# An antibody Fv against a MarR regulator from Corynebacterium

The target is a DNA-binding transcriptional regulator of the MarR family from Corynebacterium, possibly a single domain of the protein. The site spans helices, short strands and loops, and mixes small polar residues with many basic side chains.

Target sequence: MLLKRVRGARITRQLDLTFNESLVLSTIRDNPGITSGDIAEHLQSDKSTISRQLATLHTRGYVDKRKRDGNHRINDLALTSAGARALEQADDTWIRLTEAQLEGWTQREKDDFLALLRKFNAPR

Starting antibody, heavy (VH) and light (VL) chains: VH: QVQLVQSGSELKKPGASVKVSCKASGYTFTDSQMNWVRQAPGQGLEWMGWIITYTGEPTYAQGFTGRFVFSLDTSVSTAYLQISSLKAEDTAVYYCARYVWLGWGDYGDGDLSVVWGQGTTVTVSS VL: DIQMTQSPSTLSASVGDRVTITCRASQSIDNTLAWYQQKPGKAPKLLIYKASSLESGVPSRFSGSGSGTEFTLTISSLQPDDFATYYCQQLNTAPYTFGQGTKLEIK

Folding the sequences together gives this model.
Amino acid sequence: MLLKRVRGARITRQLDLTFNESLVLSTIRDNPGITSGDIAEHLQSDKSTISRQLATLHTRGYVDKRKRDGNHRINDLALTSAGARALEQADDTWIRLTEAQLEGWTQREKDDFLALLRKFNAPR
Amino acid sequence: QVQLVQSGSELKKPGASVKVSCKASGYTFTDSQMNWVRQAPGQGLEWMGWIITYTGEPTYAQGFTGRFVFSLDTSVSTAYLQISSLKAEDTAVYYCARYVWLGWGDYGDGDLSVVWGQGTTVTVSS
Amino acid sequence: DIQMTQSPSTLSASVGDRVTITCRASQSIDNTLAWYQQKPGKAPKLLIYKASSLESGVPSRFSGSGSGTEFTLTISSLQPDDFATYYCQQLNTAPYTFGQGTKLEIK
């Protein structure tokens, strides 16, 4: 929560996308055919929050429903070309800002931080 | 208060060019795409396409991929429609429109808000 | 592209009549349909979104129904202010196509 709040504020000032918007776009990119309900479950967020985030992204032109060939009646969520490009720029900026936050850290401090993050994220 | 204010009517000769402006106010210009809609005299509405206001990437409907160009000046929150090599059949009212979804996703949860410009009449005659 | 077909093209009616305008989509658009009213010399005005949701400030005599490929706009008791042209628009997938319009005229 605290790390997300601090990172979100800094990146919002420098990017088109907020951190949460980037998570929604990357979830769609990495999970072809995902539904908005599945995004809510994947990100452990409520459906109304995801609906509003998708509305913002759709209003900007970054997500749309992909037409299906054949007999399917459900349109899959997909990134537009602009959405994919915006996500790529956000990923690049996250990398640059993270490098700036780590400026002045020793290699040992970076390695220790990475090791602790891996331990925190490890499945049990 | 969200407003779209378009440039004034234009009288042009065939072969000329025209550039219609759509100045937005009351919201962050780069937060929503801008749509363009044509209506020829006595005819229905035709969706021409849209432009992503943050990136400038346009999308054109079929039939509008040639002489029609969408562009932006984000410093003055303005979208433009340029029509080159004007023909008599380009005589129409041209609207800009802002579509905002307040909810979107599966199962039809897409609440909608739409704001229209007042329209710009382009008349092409000899 | 999703084609939108309205019927009828022209409708003559009297004040107090109940009128129904139909819009058909060439493929399912779920409920992603908007209805507009347009008077001469004016921009279109949104009446209905999500097929059946009434826009703020629109009189309750207007209603919409339908899902999938078949949609209707109904005016329960026609008023003088309602003589206009009506358009549907699908908002499921770009290009966001309009129906060709229905002109509602006084009989």

All structures and binding effects described here are inferred by computation, not observed in experiment. Numbering runs sequentially along each chain. Antibody residues are labelled heavy or light; all others belong to the target.

At the start, heavy W104 in CDR-H3 lies against a patch that includes L54, H58 and L77. Heavy W101 covers A55, H58 and T59, and heavy D106 hydrogen-bonds to S36. CDR-H2 reaches D16, Y62, S81 and A82, while light N92 hydrogen-bonds to N75. Each mutant is compared with the incumbent, the best design so far.

## 1. Heavy Y54A and heavy Y99L

Together, heavy Y54A and Y99L are predicted to weaken binding. In CDR-H2, alanine only grazes D16, where tyrosine packed. In CDR-H3, leucine gives up a faint contact with T59, and nearby heavy W101 loses its hold on A55 and T59. That indirect loss may matter, but neither mutation can be singled out.

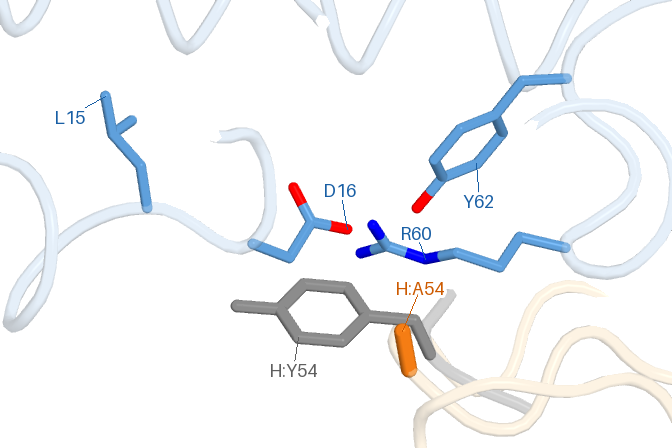
Heavy Y54A near D16, R60 and Y62, with the old side chain gray, the new one orange and target residues blue. In every panel, a dashed line is a polar contact in that particular model; the text follows the consensus of the predictions, so the two can differ.

## 2. Heavy E57N and heavy G103L

With heavy E57N and G103L, the predicted effect is strongly negative. The glutamate in CDR-H2 hydrogen-bonded to S81 and packed on A82, while the glycine in CDR-H3 lay near S51 and A55. The mutant has no reliable placement on the target, so blaming a shorter, uncharged amide or a crowding leucine would be conjecture.

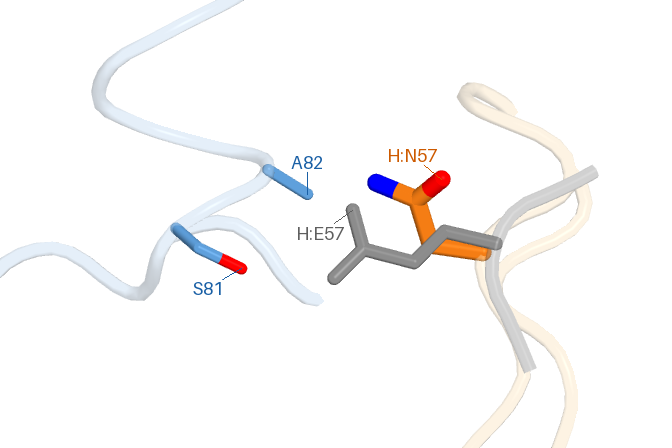
Heavy E57N beside S81 and A82, overlaid on the incumbent's pose.

## 3. Heavy W104I and heavy D106S

The modelled interface deteriorates sharply with heavy W104I and D106S. Isoleucine lacks the broad indole that spanned L54, H58 and L77 and hydrogen-bonded to H58. Serine lacks the carboxylate that faced S36. No convincing pose emerges, and either CDR-H3 mutation could be responsible.

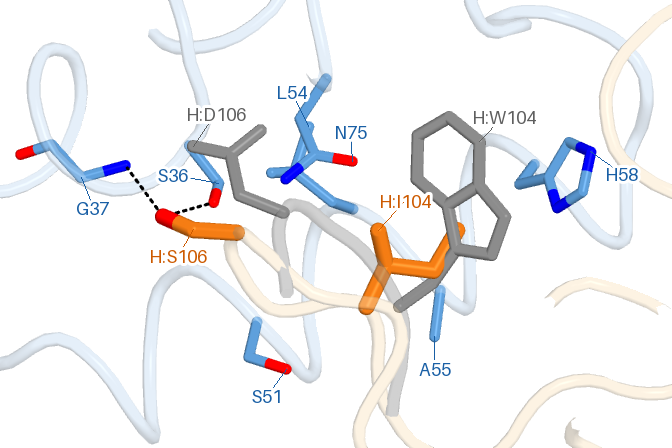
Heavy W104I and D106S with S36, S51, L54, H58 and N75.

## 4. Heavy Y54G and light T93V

Heavy Y54G with light T93V leaves predicted binding about level. Glycine abandons D16, and the CDR-L3 valine stays marginal, as threonine was, near D64 and K65. Heavy T55 gains packing on Y62, while heavy G105 loses its backbone bond to K65. The tyrosine ring thus appears dispensable, at least in this pairing.

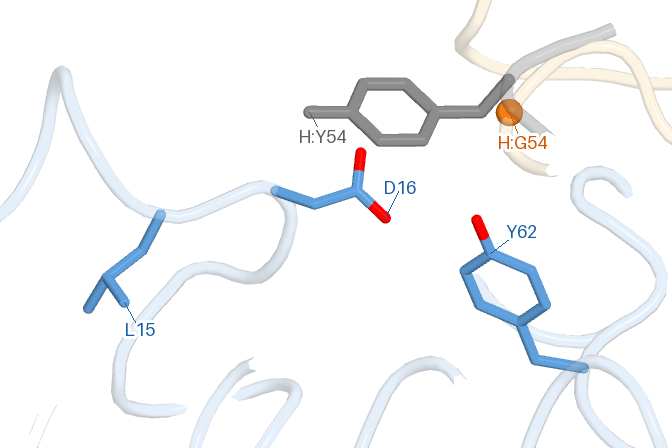
Heavy Y54G near L15, D16 and Y62.

## 5. Heavy E57Y and light Y96D

Combining heavy E57Y with light Y96D is predicted to weaken binding greatly, and no dependable pose is found. A bulky ring replaces the carboxylate beside S81, and an acid enters CDR-L3 where tyrosine brushed H58 and D64. Repulsion from D64 is plausible, though this is also another heavy loss accompanying removal of the heavy-chain glutamate.

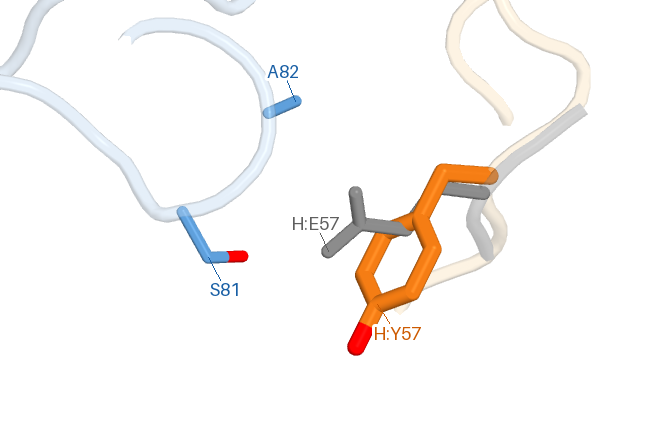
Heavy E57Y beside S81 and A82, superimposed on the incumbent's pose.

## 6. Heavy S32T

For heavy S32T, the predicted effect is neutral. The added methyl group turns a glancing CDR-H1 contact into packing on T59, while heavy D106 stops packing on S36. The changes may offset each other, and the starting design remains the incumbent.

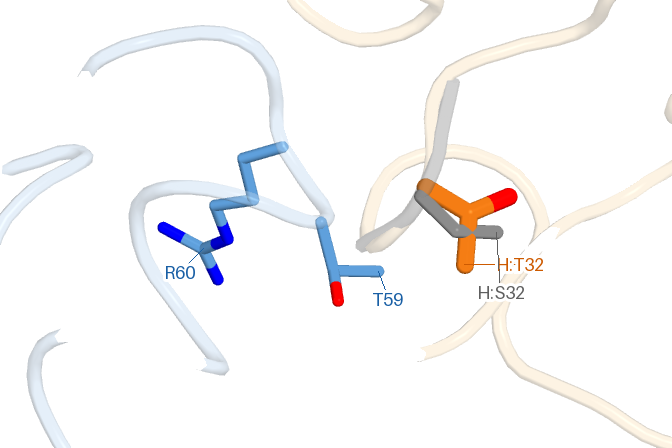
Heavy S32T next to T59 and R60.

## 7. Heavy I52P and heavy D109Y

The modelled interface is about as good with heavy I52P and D109Y as without them. Proline in CDR-H2 packs on R60 instead of G61, Y62 and A82. Tyrosine brings a previously idle CDR-H3 position against S51. Heavy Q33 shifts its hydrogen bond from T59 to H58, and heavy E57 leaves A82, so contacts seem merely redistributed.

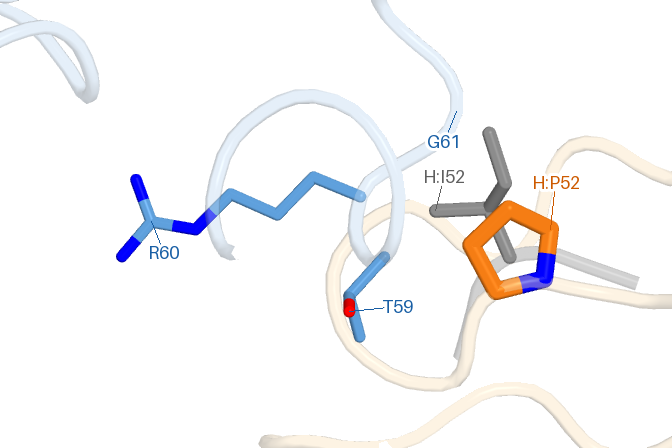
Heavy I52P near T59, R60 and G61, with the old binder laid onto the new pose.

## 8. Heavy D106S

On its own, heavy D106S has a strongly negative predicted effect. Aspartate packed on T35 and S36 and hydrogen-bonded to both the side chain and backbone of S36. With the shorter, neutral serine, the antibody finds no credible pose. This mutation could therefore account for mutant 3, leaving the cost of heavy W104I unknown.

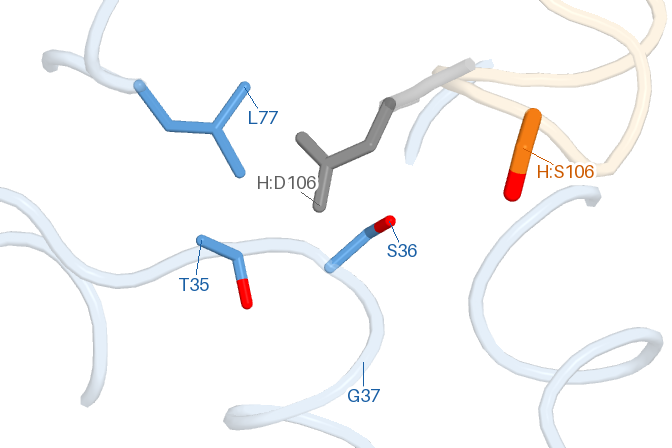
Heavy D106S near T35, S36 and G37, overlaid on the incumbent's pose.

## 9. Heavy G103D and light D30Y

Predicted binding hardly changes with heavy G103D and light D30Y. The new aspartate packs on S51, and the CDR-L1 tyrosine reaches N75 from a previously unengaged position. However, the pose shifts, and heavy V100 leaves T59 while heavy E57 leaves A82. Heavy position 103 can apparently accept a side chain, though the pair brings no net benefit.

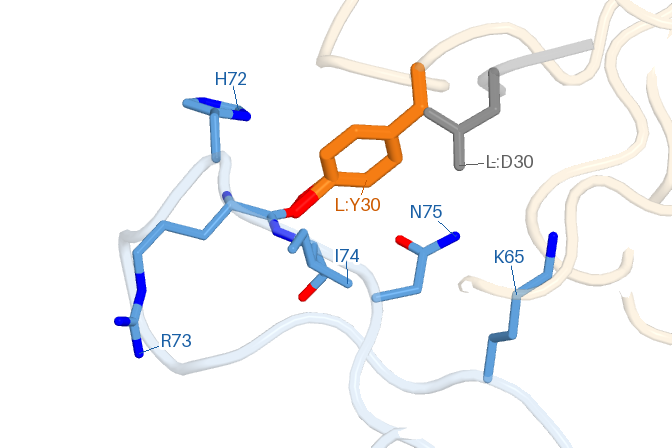
Light D30Y near K65, I74 and N75.

## 10. Heavy Y54R

Heavy Y54R is predicted to strengthen binding. Where tyrosine merely packed on D16, arginine forms a salt bridge with it. The arginine also packs on R60, and light Y96 gains a hydrogen bond to D64. Pairing with the acid probably outweighs the like charge of R60. This mutant becomes the incumbent, and its arginine is carried forward.

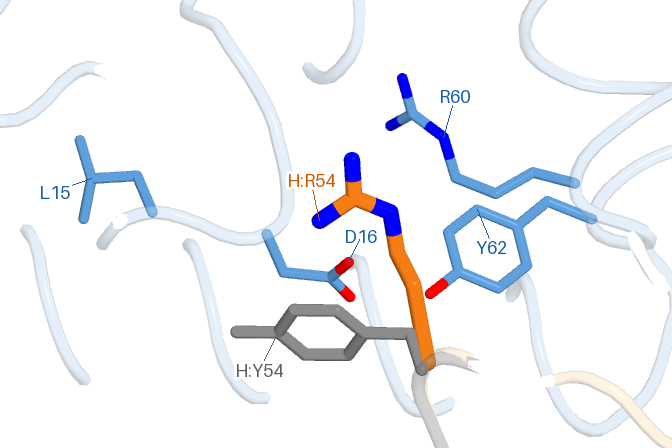
Heavy Y54R with D16, R60 and Y62.

## 11. Heavy I52F

With heavy I52F, the modelled interface deteriorates. The incumbent's isoleucine rests on G61 and A82, whereas phenylalanine lies against T59, R60 and G61. Heavy D31 gains a salt bridge to R60, but heavy Q33 loses its backbone bond to T59 and heavy E57 loses both S81 and A82. The ring seems too large to fit without displacing its neighbours.

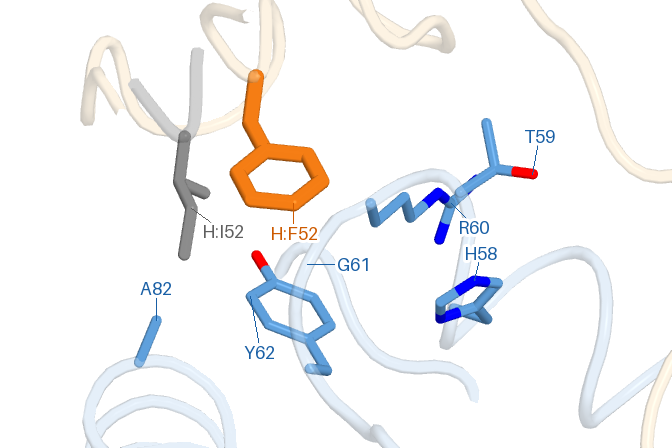
Heavy I52F among T59, R60, G61 and A82.

## 12. Light Q27Y

Light Q27Y has no appreciable predicted effect. The CDR-L1 glutamine only skims K67, and tyrosine makes no lasting contact. Heavy R54 picks up packing on Y62, without evident benefit. The mutated position is probably too peripheral for a ring to help.

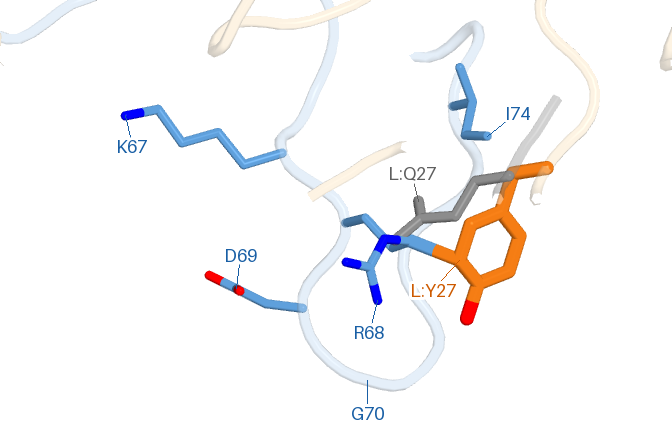
Light Q27Y near K67, R68 and I74.

## 13. Heavy D106N

The predicted effect of heavy D106N is negative. Asparagine is nearly the same shape as aspartate, yet it keeps none of the contacts with T35 and S36. Heavy W104 also slips from A55 and V63 toward S51 and loses its hydrogen bond to H58. Together with the serine result, this suggests that the position needs a carboxylate, not just a polar group.

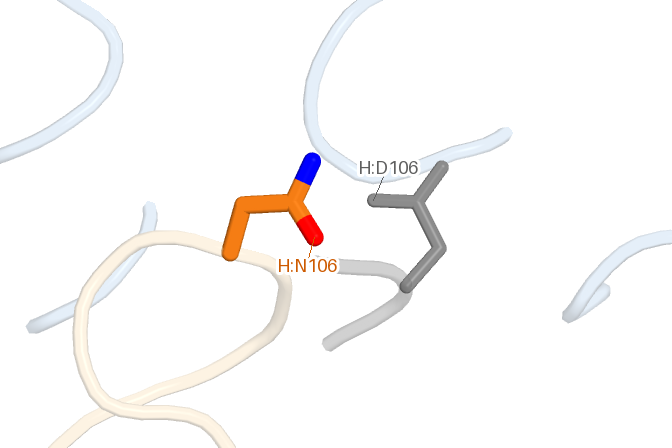
Heavy D106N, with the old binder laid onto the new pose and no target residue close enough to draw.

## 14. Heavy W101S

Heavy W101S is predicted to weaken binding severely. Tryptophan covered A55, H58 and T59, and its backbone hydrogen-bonded to T59; serine scarcely reaches this helix. New hydrogen bonds from heavy D109 to S51 and from light Y96 to H58 do not compensate. The broad ring probably both buries the helix surface and steadies CDR-H3.

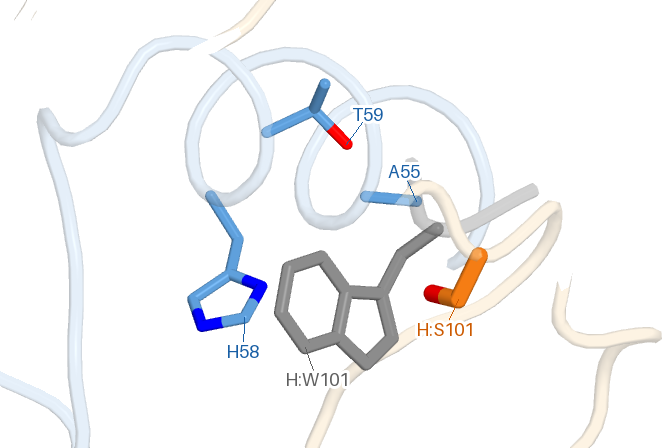
Heavy W101S facing A55, H58 and T59.

## 15. Heavy Y107F and light D30Y

The modelled interface deteriorates under heavy Y107F and light D30Y. Both original residues only grazed N75, and both new rings pack on I74. Meanwhile, heavy W104 loses A55, V63 and its hydrogen bond to H58. The contacts do not clearly explain the decline, although removing an acid near this basic surface may contribute.

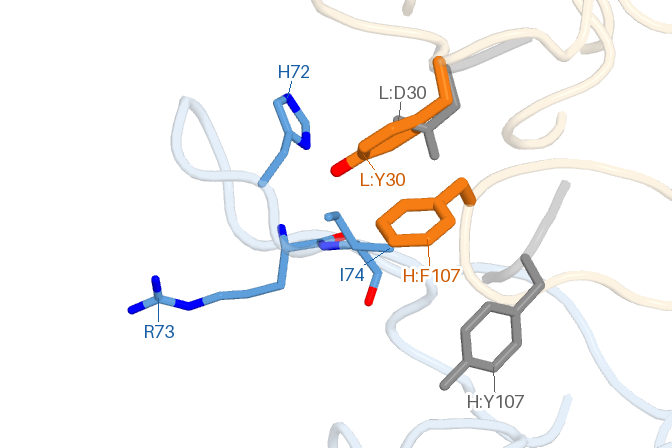
Heavy Y107F and light D30Y near H72, R73 and I74, with the old binder laid onto the new pose.

## 16. Heavy I52V and heavy D109P

Heavy I52V and D109P together are predicted to strengthen binding. The smaller valine keeps G61 and A82 and adds Y62. Proline trades a salt bridge with K65 for packing on H58 and K65, and may stiffen CDR-H3. Both heavy-chain tryptophans leave A55, and heavy W104 now hydrogen-bonds to N75 instead of H58, so those older contacts are evidently replaceable. Neither mutation can take sole credit, and both are kept.

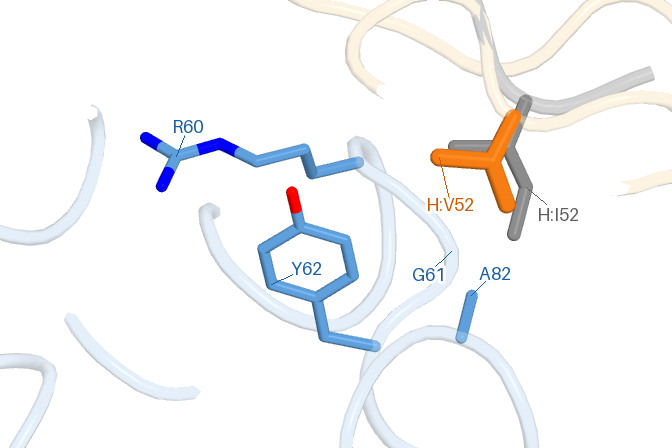
Heavy I52V against G61, Y62 and A82.

## What the target asks of a binder

The best design is mutant 16, carrying heavy I52V, Y54R and D109P with an unchanged light chain. It is predicted to bind better than the start, and its modelled interface is moderately confident.

Final sequences: VH: QVQLVQSGSELKKPGASVKVSCKASGYTFTDSQMNWVRQAPGQGLEWMGWIVTRTGEPTYAQGFTGRFVFSLDTSVSTAYLQISSLKAEDTAVYYCARYVWLGWGDYGPGDLSVVWGQGTTVTVSS VL: DIQMTQSPSTLSASVGDRVTITCRASQSIDNTLAWYQQKPGKAPKLLIYKASSLESGVPSRFSGSGSGTEFTLTISSLQPDDFATYYCQQLNTAPYTFGQGTKLEIK

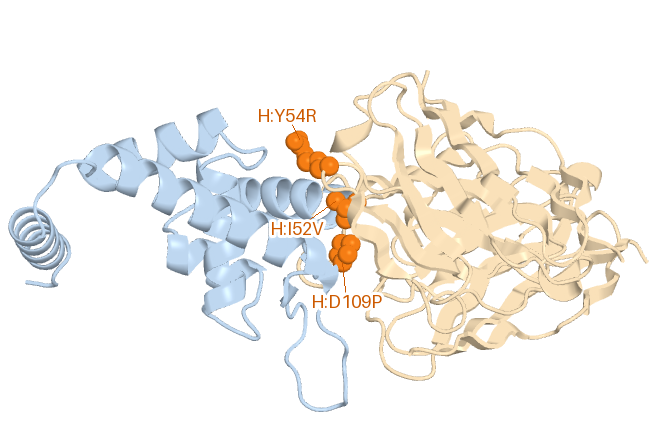
The final complex, with the target pale blue, the binder pale orange and side chains that differ from the start as orange spheres.

The predictions favor a large aromatic at heavy 101, against the helix bearing H58 and T59, and aspartate at heavy 106, which faces S36 initially and pairs with K47 in the final model. Heavy W104 makes the broadest contact, though it is never mutated alone. Proline at heavy 109 is favored in combination with valine at heavy 52.

In CDR-H2, the models favor arginine at heavy 54 opposite D16 and a compact aliphatic residue at heavy 52 over G61, Y62 and A82. Heavy E57, which finally engages S81 and R85, seems worth retaining, although the evidence comes from paired mutations. The light chain supports the edge, with light D30 pairing with K65 and R68, and light Y96 hydrogen-bonding to D64.

The predictions argue against shrinking heavy W101 to serine, neutralizing heavy D106 or placing a bulky ring at heavy 52. Extra aromatics in CDR-L1 bring no predicted gain.